# A nanobody against a bacterial DUF551 protein

The target is a bacterial protein containing a DUF551 domain, and the sequence used here may be only one domain of it.

Target sequence: MEWIKCISGQMPEDDERYKGKKVINVIATTNKGVVTKVQRIFNDYANIWYWGRICGGMRAWMPLPEPYKEKH

The site is a stretch of strands and flanking loops that offers aromatic and aliphatic side chains, an arginine and plenty of exposed backbone.

Starting nanobody: EVQLVESGGGQVETGGSLRLSCQASGSISSFKYVAWFRQRPGKEREFVATILIAGGTTTYGSSVKGRFTISRDNAKSTVYLQMNSLKPEDTAVYYCYADSGRYSSWGQGTQVTVSS

Folding the sequences together gives this model.
């Protein structure tokens, strides 16, 4: 999987795989280079999307990998 | 990247007032919105107020509407939260959040404590 830059029109909420979701779990790279699992969250009342991790911001994101499965 | 720093927190008695500031390291004129959230002890983070930068439209959480006012000063790259008629239930860490569509950032938070 490749990193998706955090820019308008390419955020997790713009991706068809998350259509209808209000909490989206992804892997993101912070502006300081830390890779972490994080939530992209919609607040219905304020009508805004925001990152759930309190930090200096996110530079890029990617979908969570599929769960591990036994290969036999 | 834009850094946000909250200030203005402290201890105040019930019925008192405080003014929180959220200062950005760069111009706020390009942001889509700035929001305040808070996290009360033992509770999940909750929405407090937001201002859409371009039009100045404000939205408030039901528990603070009529008591809190969000505003901005573009020249100072600062968003404010004026908190009046404070209650013990307003005791929380207050965070600002900004989003420009390209970048987003949280501040580190400022503690507000409202005593009985």
């Amino acid at each position: 999987m490749e990193w998706i830059k955090c820019i308008s029109g390419q955020m997790p909420e713009d991706d068809e795989r998350y259509k209808g979701k209000k909490v989206i779990n992804v892997i993101a790279t912070t502006n300081k280079g830390v890779v972490t699992k994080v939530q992209r969250i919609f607040n219905d009342y304020a009508n805004i999307w925001y990152w759930g991790r309190i930090c200096g911001g996110m530079r890029a994101w990617m979908p969570l990998p599929e769960p591990y499965k036994e290969k036999h | 990247e834009v850094q946000l720093v909250e200030s203005g927190g402290g201890q105040v008695e019930t019925g008192g007032s405080l003014r929180l500031s959220c200062q950005a390291s760069g111009s706020i004129s390009s942001f889509k919105y700035v929001a305040w959230f808070r996290q009360r002890p033992g509770k999940e983070r909750e929405f407090v107020a937001t201002i859409l930068i371009a039009g100045g439209t404000t939205t408030y959480g039901s528990s603070v509407k009529g008591r809190f006012t969000i505003s901005r000063d573009n020249a100072k790259s600062t968003v404010y939260l004026q908190m009046n008629s404070l209650k013990p239930e307003d005791t929380a860490v207050y965070y600002c959040y900004a989003d420009s569509g390209r970048y987003s950032s949280w501040g580190q938070g400022t503690q507000v404590t409202v005593s009985s």

All structures here are models, and the call on whether a swap strengthens, weakens or maintains binding comes from computation, not experiment. Numbering runs sequentially along each chain and follows no antibody scheme.

Much of the starting interface belongs to the nanobody's framework. Its Trp106 lies against target Tyr50 and Ile54 and hydrogen-bonds to the backbone of Trp51, Arg53 and Cys55. Binder Phe37 also meets Tyr50, binder Arg45 and Tyr95 meet Ile54, and binder Phe47 covers target Asn43, Tyr45 and Ala46. Each mutant carries one swap in the baseline, the best design so far.

## CDR3 at target Arg40 and Gly56

Swapping aspartate 99 to arginine in CDR3 is predicted to be damaging. The aspartate forms a salt bridge with target Arg40, whereas the mutant cannot be placed on the target with confidence. A long, positive side chain facing another arginine probably turns attraction into repulsion.

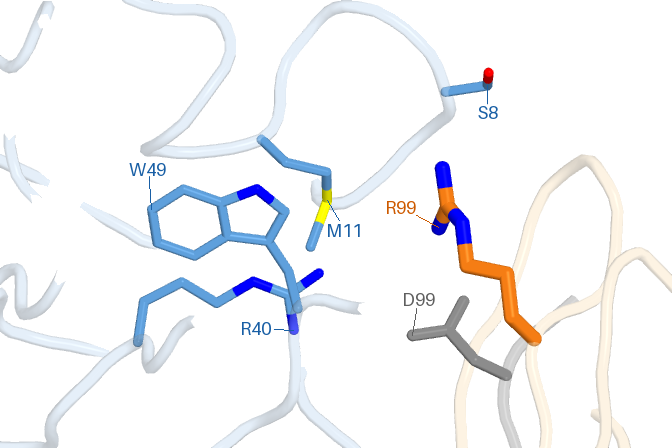
Aspartate 99 (gray) to arginine (orange), with target Ser8, Met11, Arg40 and Trp49 in blue. Throughout, dashed lines are the polar contacts of just the one model drawn; the text counts only contacts that most of the models share.

Serine 105 to threonine, at the end of CDR3, is also predicted to be damaging. The serine hydrogen-bonds to the backbone of target Gly56. Threonine keeps a hydroxyl, so its extra methyl may be the trouble, though the mutant gives no reliable model in which to check.

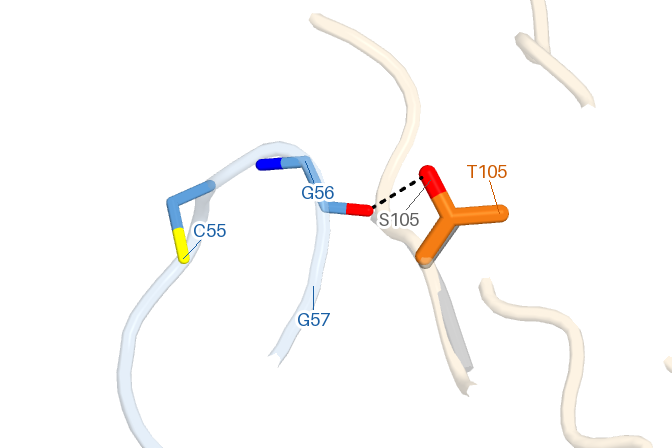
Serine 105 to threonine, beside target Cys55, Gly56 and Gly57.

## CDR1 at target Ile48

For alanine 35 to isoleucine in CDR1, the predicted effect is damaging. The alanine only grazes target Ile48, and the mutant's binding mode is uncertain. A light contact need not mean spare room, and the branched side chain may crowd its neighbours.

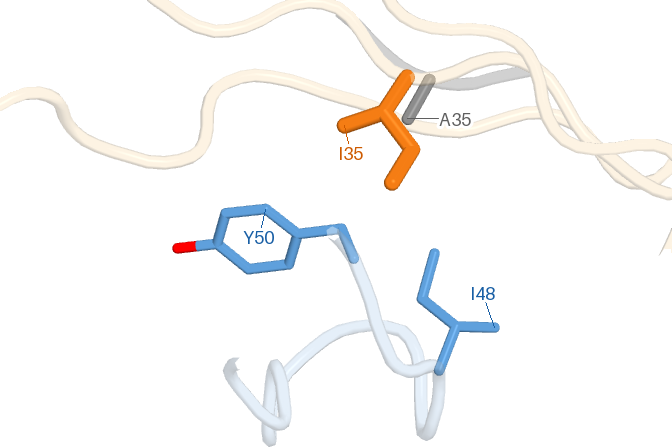
Alanine 35 to isoleucine, near target Ile48 and Tyr50.

Tyrosine 33 to isoleucine, in the same loop, is predicted to be severely damaging. The tyrosine rests against target Ile48 and hydrogen-bonds to the backbone of Trp49. No trustworthy complex emerges with isoleucine, which suggests that being hydrophobic is not enough here.

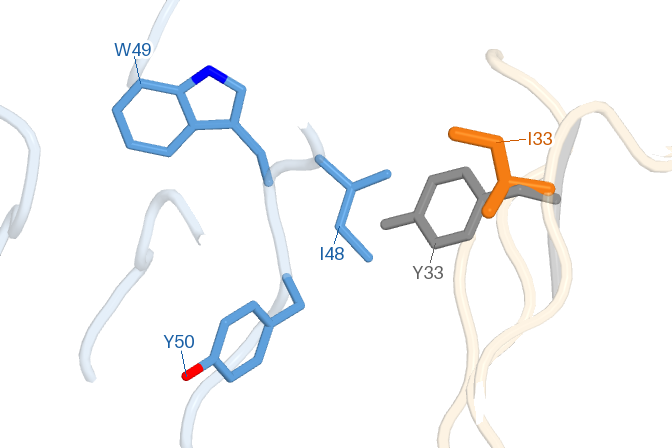
Tyrosine 33 to isoleucine, with target Ile48, Trp49 and Tyr50.

Changing tyrosine 33 to lysine is likewise predicted to be highly damaging, and the mutant's contacts cannot be assigned. A flexible, charged chain is presumably a poor substitute for a ring against the nonpolar side chain of target Ile48.

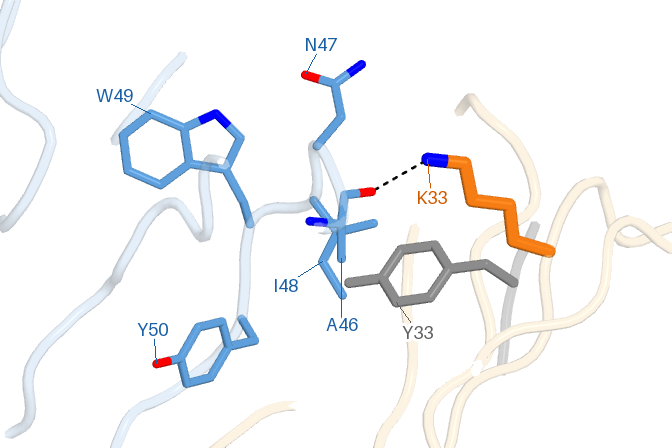
Tyrosine 33 to lysine, alongside target Ala46 through Tyr50.

## CDR3 along target Tyr50 to Gly56

Tyrosine 97 to histidine in CDR3 is predicted to be strongly damaging. This tyrosine lies against target Tyr50 while hydrogen-bonding to Arg40 and the backbone of Trp51. The mutant has no dependable placement, but a smaller, more polar ring probably cannot span the same partners.

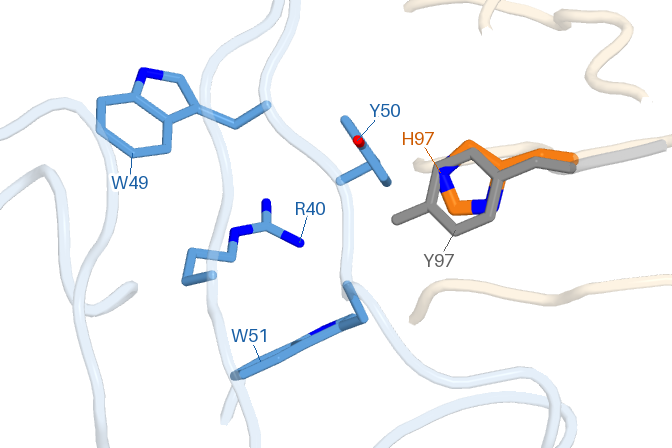
Tyrosine 97 to histidine, among target Arg40, Trp49, Tyr50 and Trp51.

The swap of serine 105 to valine is predicted to be damaging. Valine has no hydroxyl to offer the backbone of target Gly56, and the modelled complex is unreliable. Since threonine has a hydroxyl and also loses ground, branching near the main chain may be the shared problem.

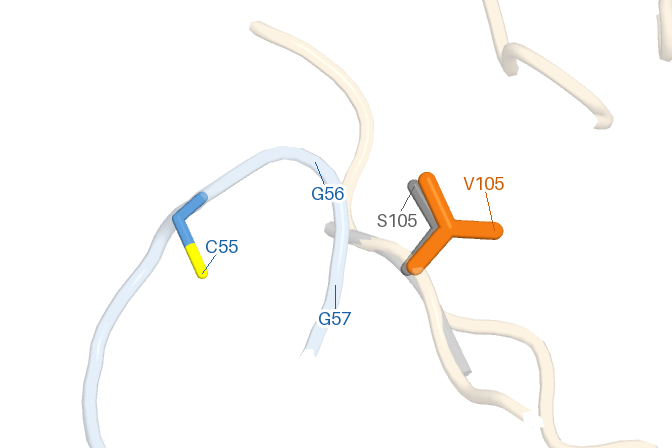
Serine 105 to valine, next to target Cys55, Gly56 and Gly57.

With tyrosine 97 to methionine, the prediction is damaging, though less so than for histidine. Methionine might preserve some hydrophobic contact with target Tyr50 while giving up the tyrosine's hydrogen bonds. That remains a guess, because its position at the interface is unresolved.

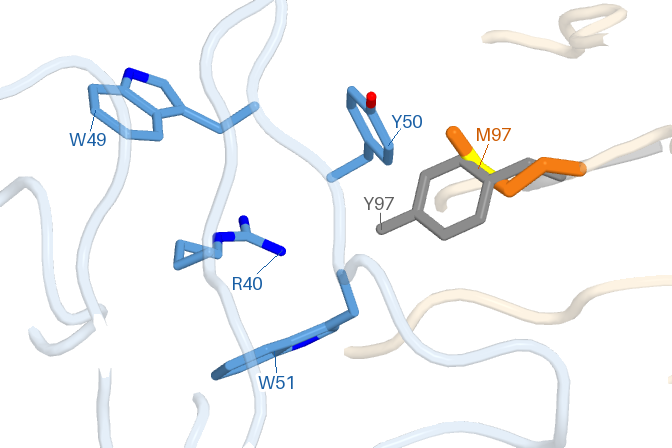
Tyrosine 97 to methionine, with target Arg40, Trp49, Tyr50 and Trp51.

## The target strand from Ile48 to Trp51

Tyrosine 33 to phenylalanine is predicted to be strongly advantageous, and this mutant becomes the baseline. The ring still rests on target Ile48, while the bond to the Trp49 backbone goes with the hydroxyl. Binder Tyr97 and Asp99 also lose their hydrogen bond and salt bridge to target Arg40.

Taken with isoleucine and lysine, this points to the aromatic ring as what position 33 needs. Burying the hydroxyl may cost more than its hydrogen bond repays, but the contacts alone do not explain so large a gain.

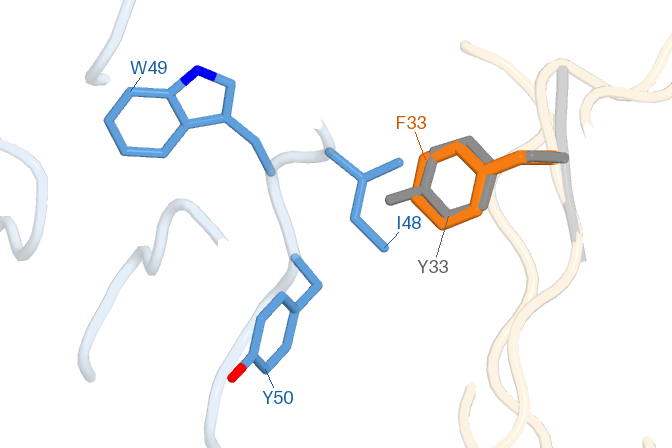
Tyrosine 33 to phenylalanine, beside target Ile48, Trp49 and Tyr50.

On the Phe33 baseline, tyrosine 97 to isoleucine is predicted to be severely damaging. Even without its link to Arg40, the tyrosine contacts target Tyr50 and bonds to the Trp51 backbone. Like histidine and methionine, isoleucine yields no convincing complex, so the position seems to need a large ring with a polar tip.

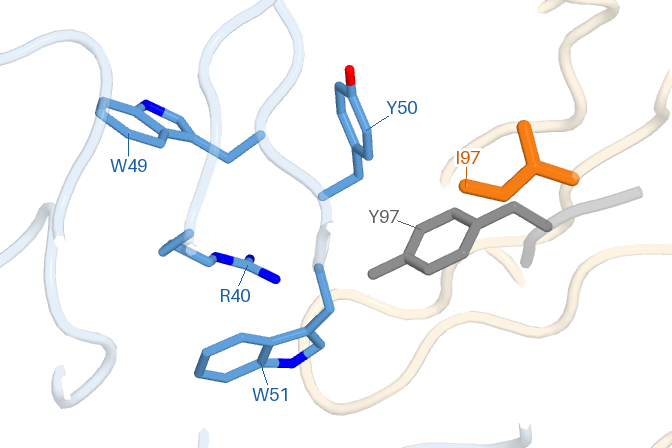
Tyrosine 97 to isoleucine, near target Arg40, Trp49, Tyr50 and Trp51.

## CDR2 and CDR3 against the target's loops

Threonine 59 to serine in CDR2 is predicted to be highly damaging. In this baseline the threonine sits against target Ala46, and the serine does too. Losing a methyl could loosen the local packing, but the size of the penalty is not evident from the contacts.

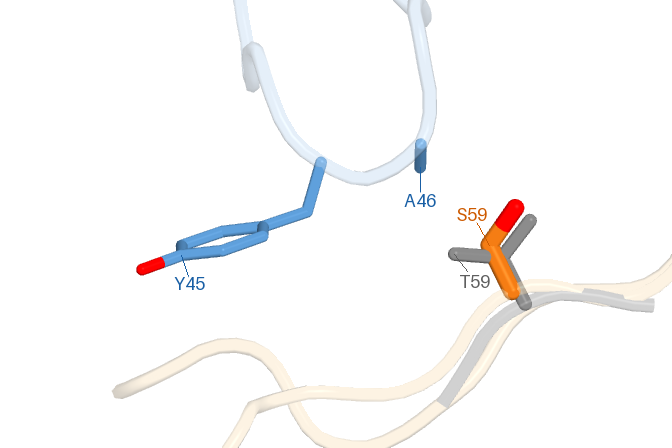
Threonine 59 to serine, with target Tyr45 and Ala46.

In CDR3, glycine 101 to asparagine is predicted to be strongly damaging. The main-chain hydrogen bond to target Ser8 survives, the asparagine adds packing against that serine, and binder Asp99 regains its salt bridge with target Arg40. These gains do not account for the result. Perhaps the loop needs glycine's backbone freedom at this point.

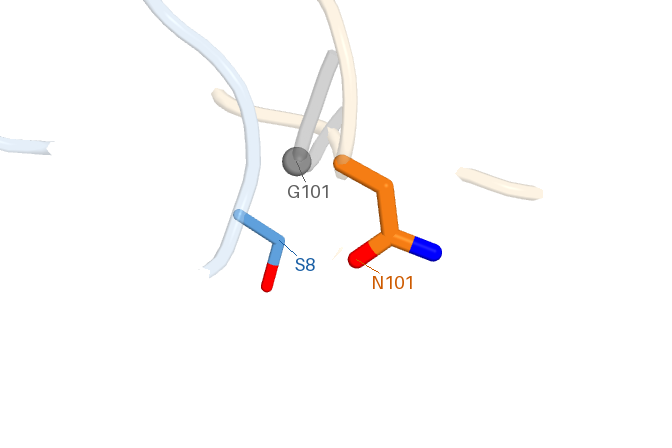
Glycine 101 to asparagine, beside target Ser8.

Taking serine 104 to glycine, also in CDR3, is predicted to be severely damaging. The baseline serine only brushes target Asn31, Trp51 and Gly56 through Met58. The glycine makes a main-chain hydrogen bond with target Gly57 and binder Tyr103 settles against Met58, but binder Gly101 loses its bond to target Ser8. The loop's contacts shift, and the added flexibility may cost more than the new ones return.

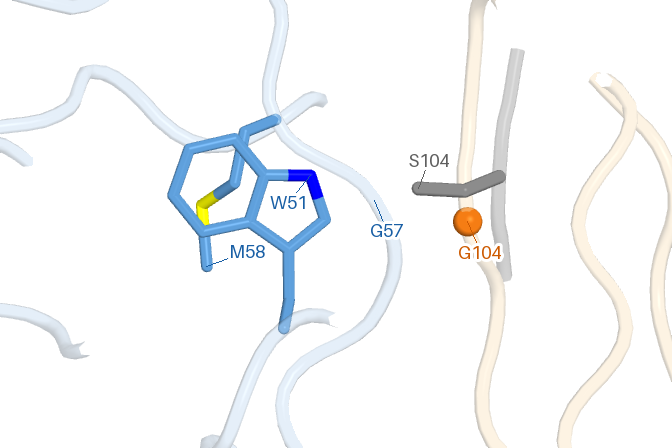
Serine 104 to glycine, with target Trp51, Gly57 and Met58.

Back in CDR2, threonine 50 to serine is predicted to be damaging. The threonine fits against target Ala46, which the serine scarcely reaches. The missing methyl probably supplies a small but useful hydrophobic contact.

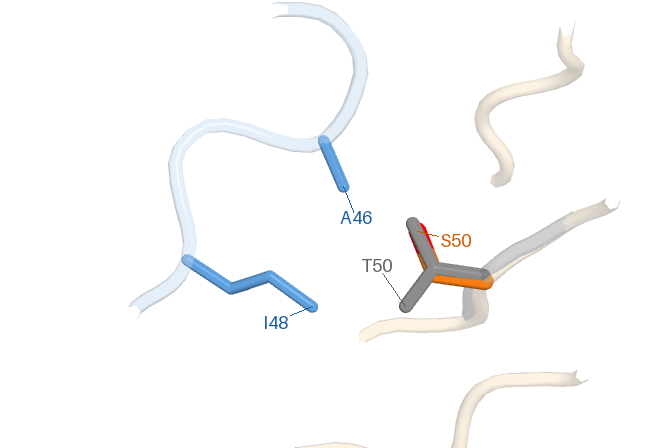
Threonine 50 to serine, near target Ala46 and Ile48.

Arginine 102 to glycine in CDR3 is predicted to be advantageous, and it joins Phe33 in the baseline. The arginine makes only glancing contact with target Cys6, and the glycine lightly skirts Cys6, Ile7, Ser8 and Met11. Binder Gly101 gives up its bond to target Ser8, while Tyr97 and Asp99 both reconnect with target Arg40. Removing a bulky, largely idle positive side chain plausibly lets the loop settle around that arginine.

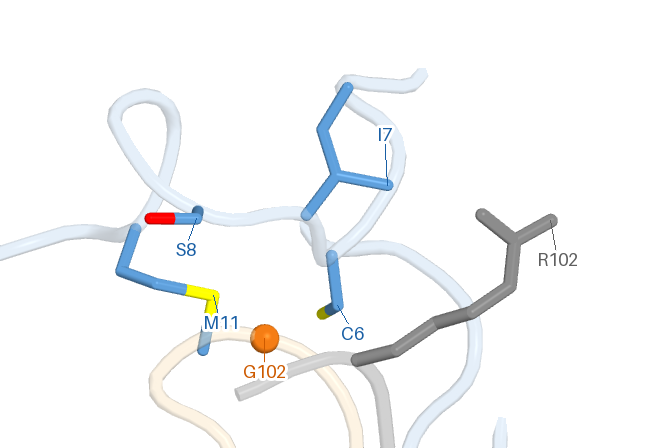
Arginine 102 to glycine, with target Cys6, Ile7, Ser8 and Met11.

Against this baseline, serine 104 to histidine is predicted to be highly damaging. Where the serine hardly engages the target, the histidine presses against Trp51 and Met58. Binder Gly101 recovers its bond to target Ser8, but Asp99 loses the salt bridge to Arg40. With glycine also disfavored, serine may be the size that holds this loop in shape without displacing it.

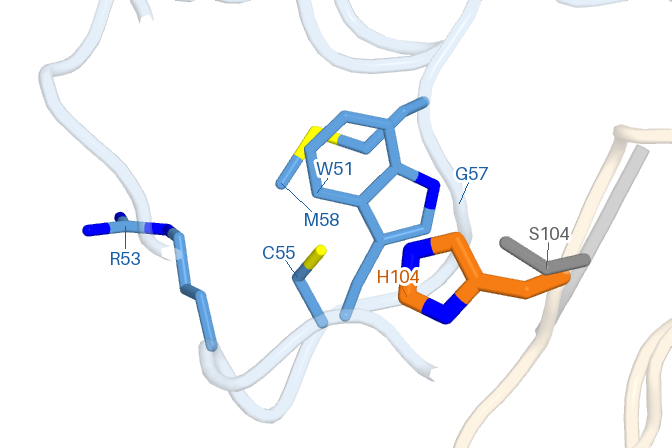
Serine 104 to histidine, among target Trp51, Arg53, Cys55, Gly57 and Met58.

## The interface as a whole

The best design carries two swaps, tyrosine 33 to phenylalanine and arginine 102 to glycine. It is predicted to bind far better than the starting nanobody, and its interface is modelled with confidence.

Final nanobody: EVQLVESGGGQVETGGSLRLSCQASGSISSFKFVAWFRQRPGKEREFVATILIAGGTTTYGSSVKGRFTISRDNAKSTVYLQMNSLKPEDTAVYYCYADSGGYSSWGQGTQVTVSS

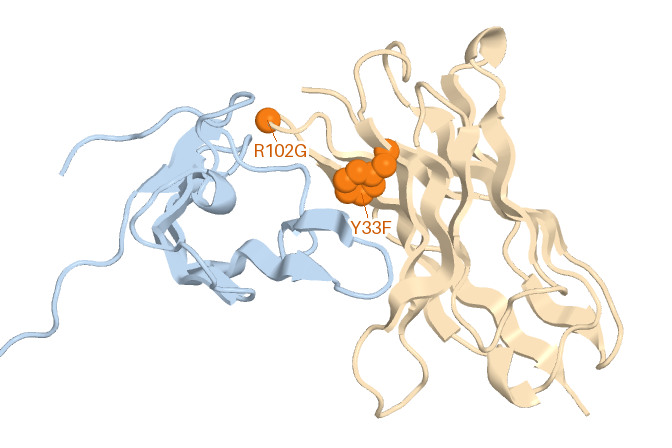
The final complex, with the target in pale blue, the nanobody in pale orange and the changes at positions 33 and 102 as orange spheres.

The predictions favor a binder that lays aromatic side chains along the target's strand and hydrogen-bonds to its exposed backbone. Binder Phe33 covers target Ile48, and here a plain phenyl ring is preferred. Binder Tyr97 meets target Tyr50, Arg40 and the Trp51 backbone, and none of the replacements tried matches it. Binder Asp99 supplies a negative charge opposite Arg40, although the gain with Phe33 shows that a design can improve without that salt bridge.

The framework carries much of the rest. Binder Phe37, Arg45, Tyr95 and Trp106 gather around target Tyr50 to Cys55, while binder Phe47 and Tyr60 hold the loop at target Tyr45. These positions are never swapped, so their importance is inferred from the modelled contacts alone.

Around this core, the predictions favor threonine at binder positions 50 and 59, glycine at 101 and 102, and serine at 104 and 105. They disfavor losing the ring at 33, arginine at 99, added bulk at 35, 101 or 104, and branching at 105. Extra contacts are a poor guide on this target, since several CDR3 mutants gain them and are still predicted to bind much less well.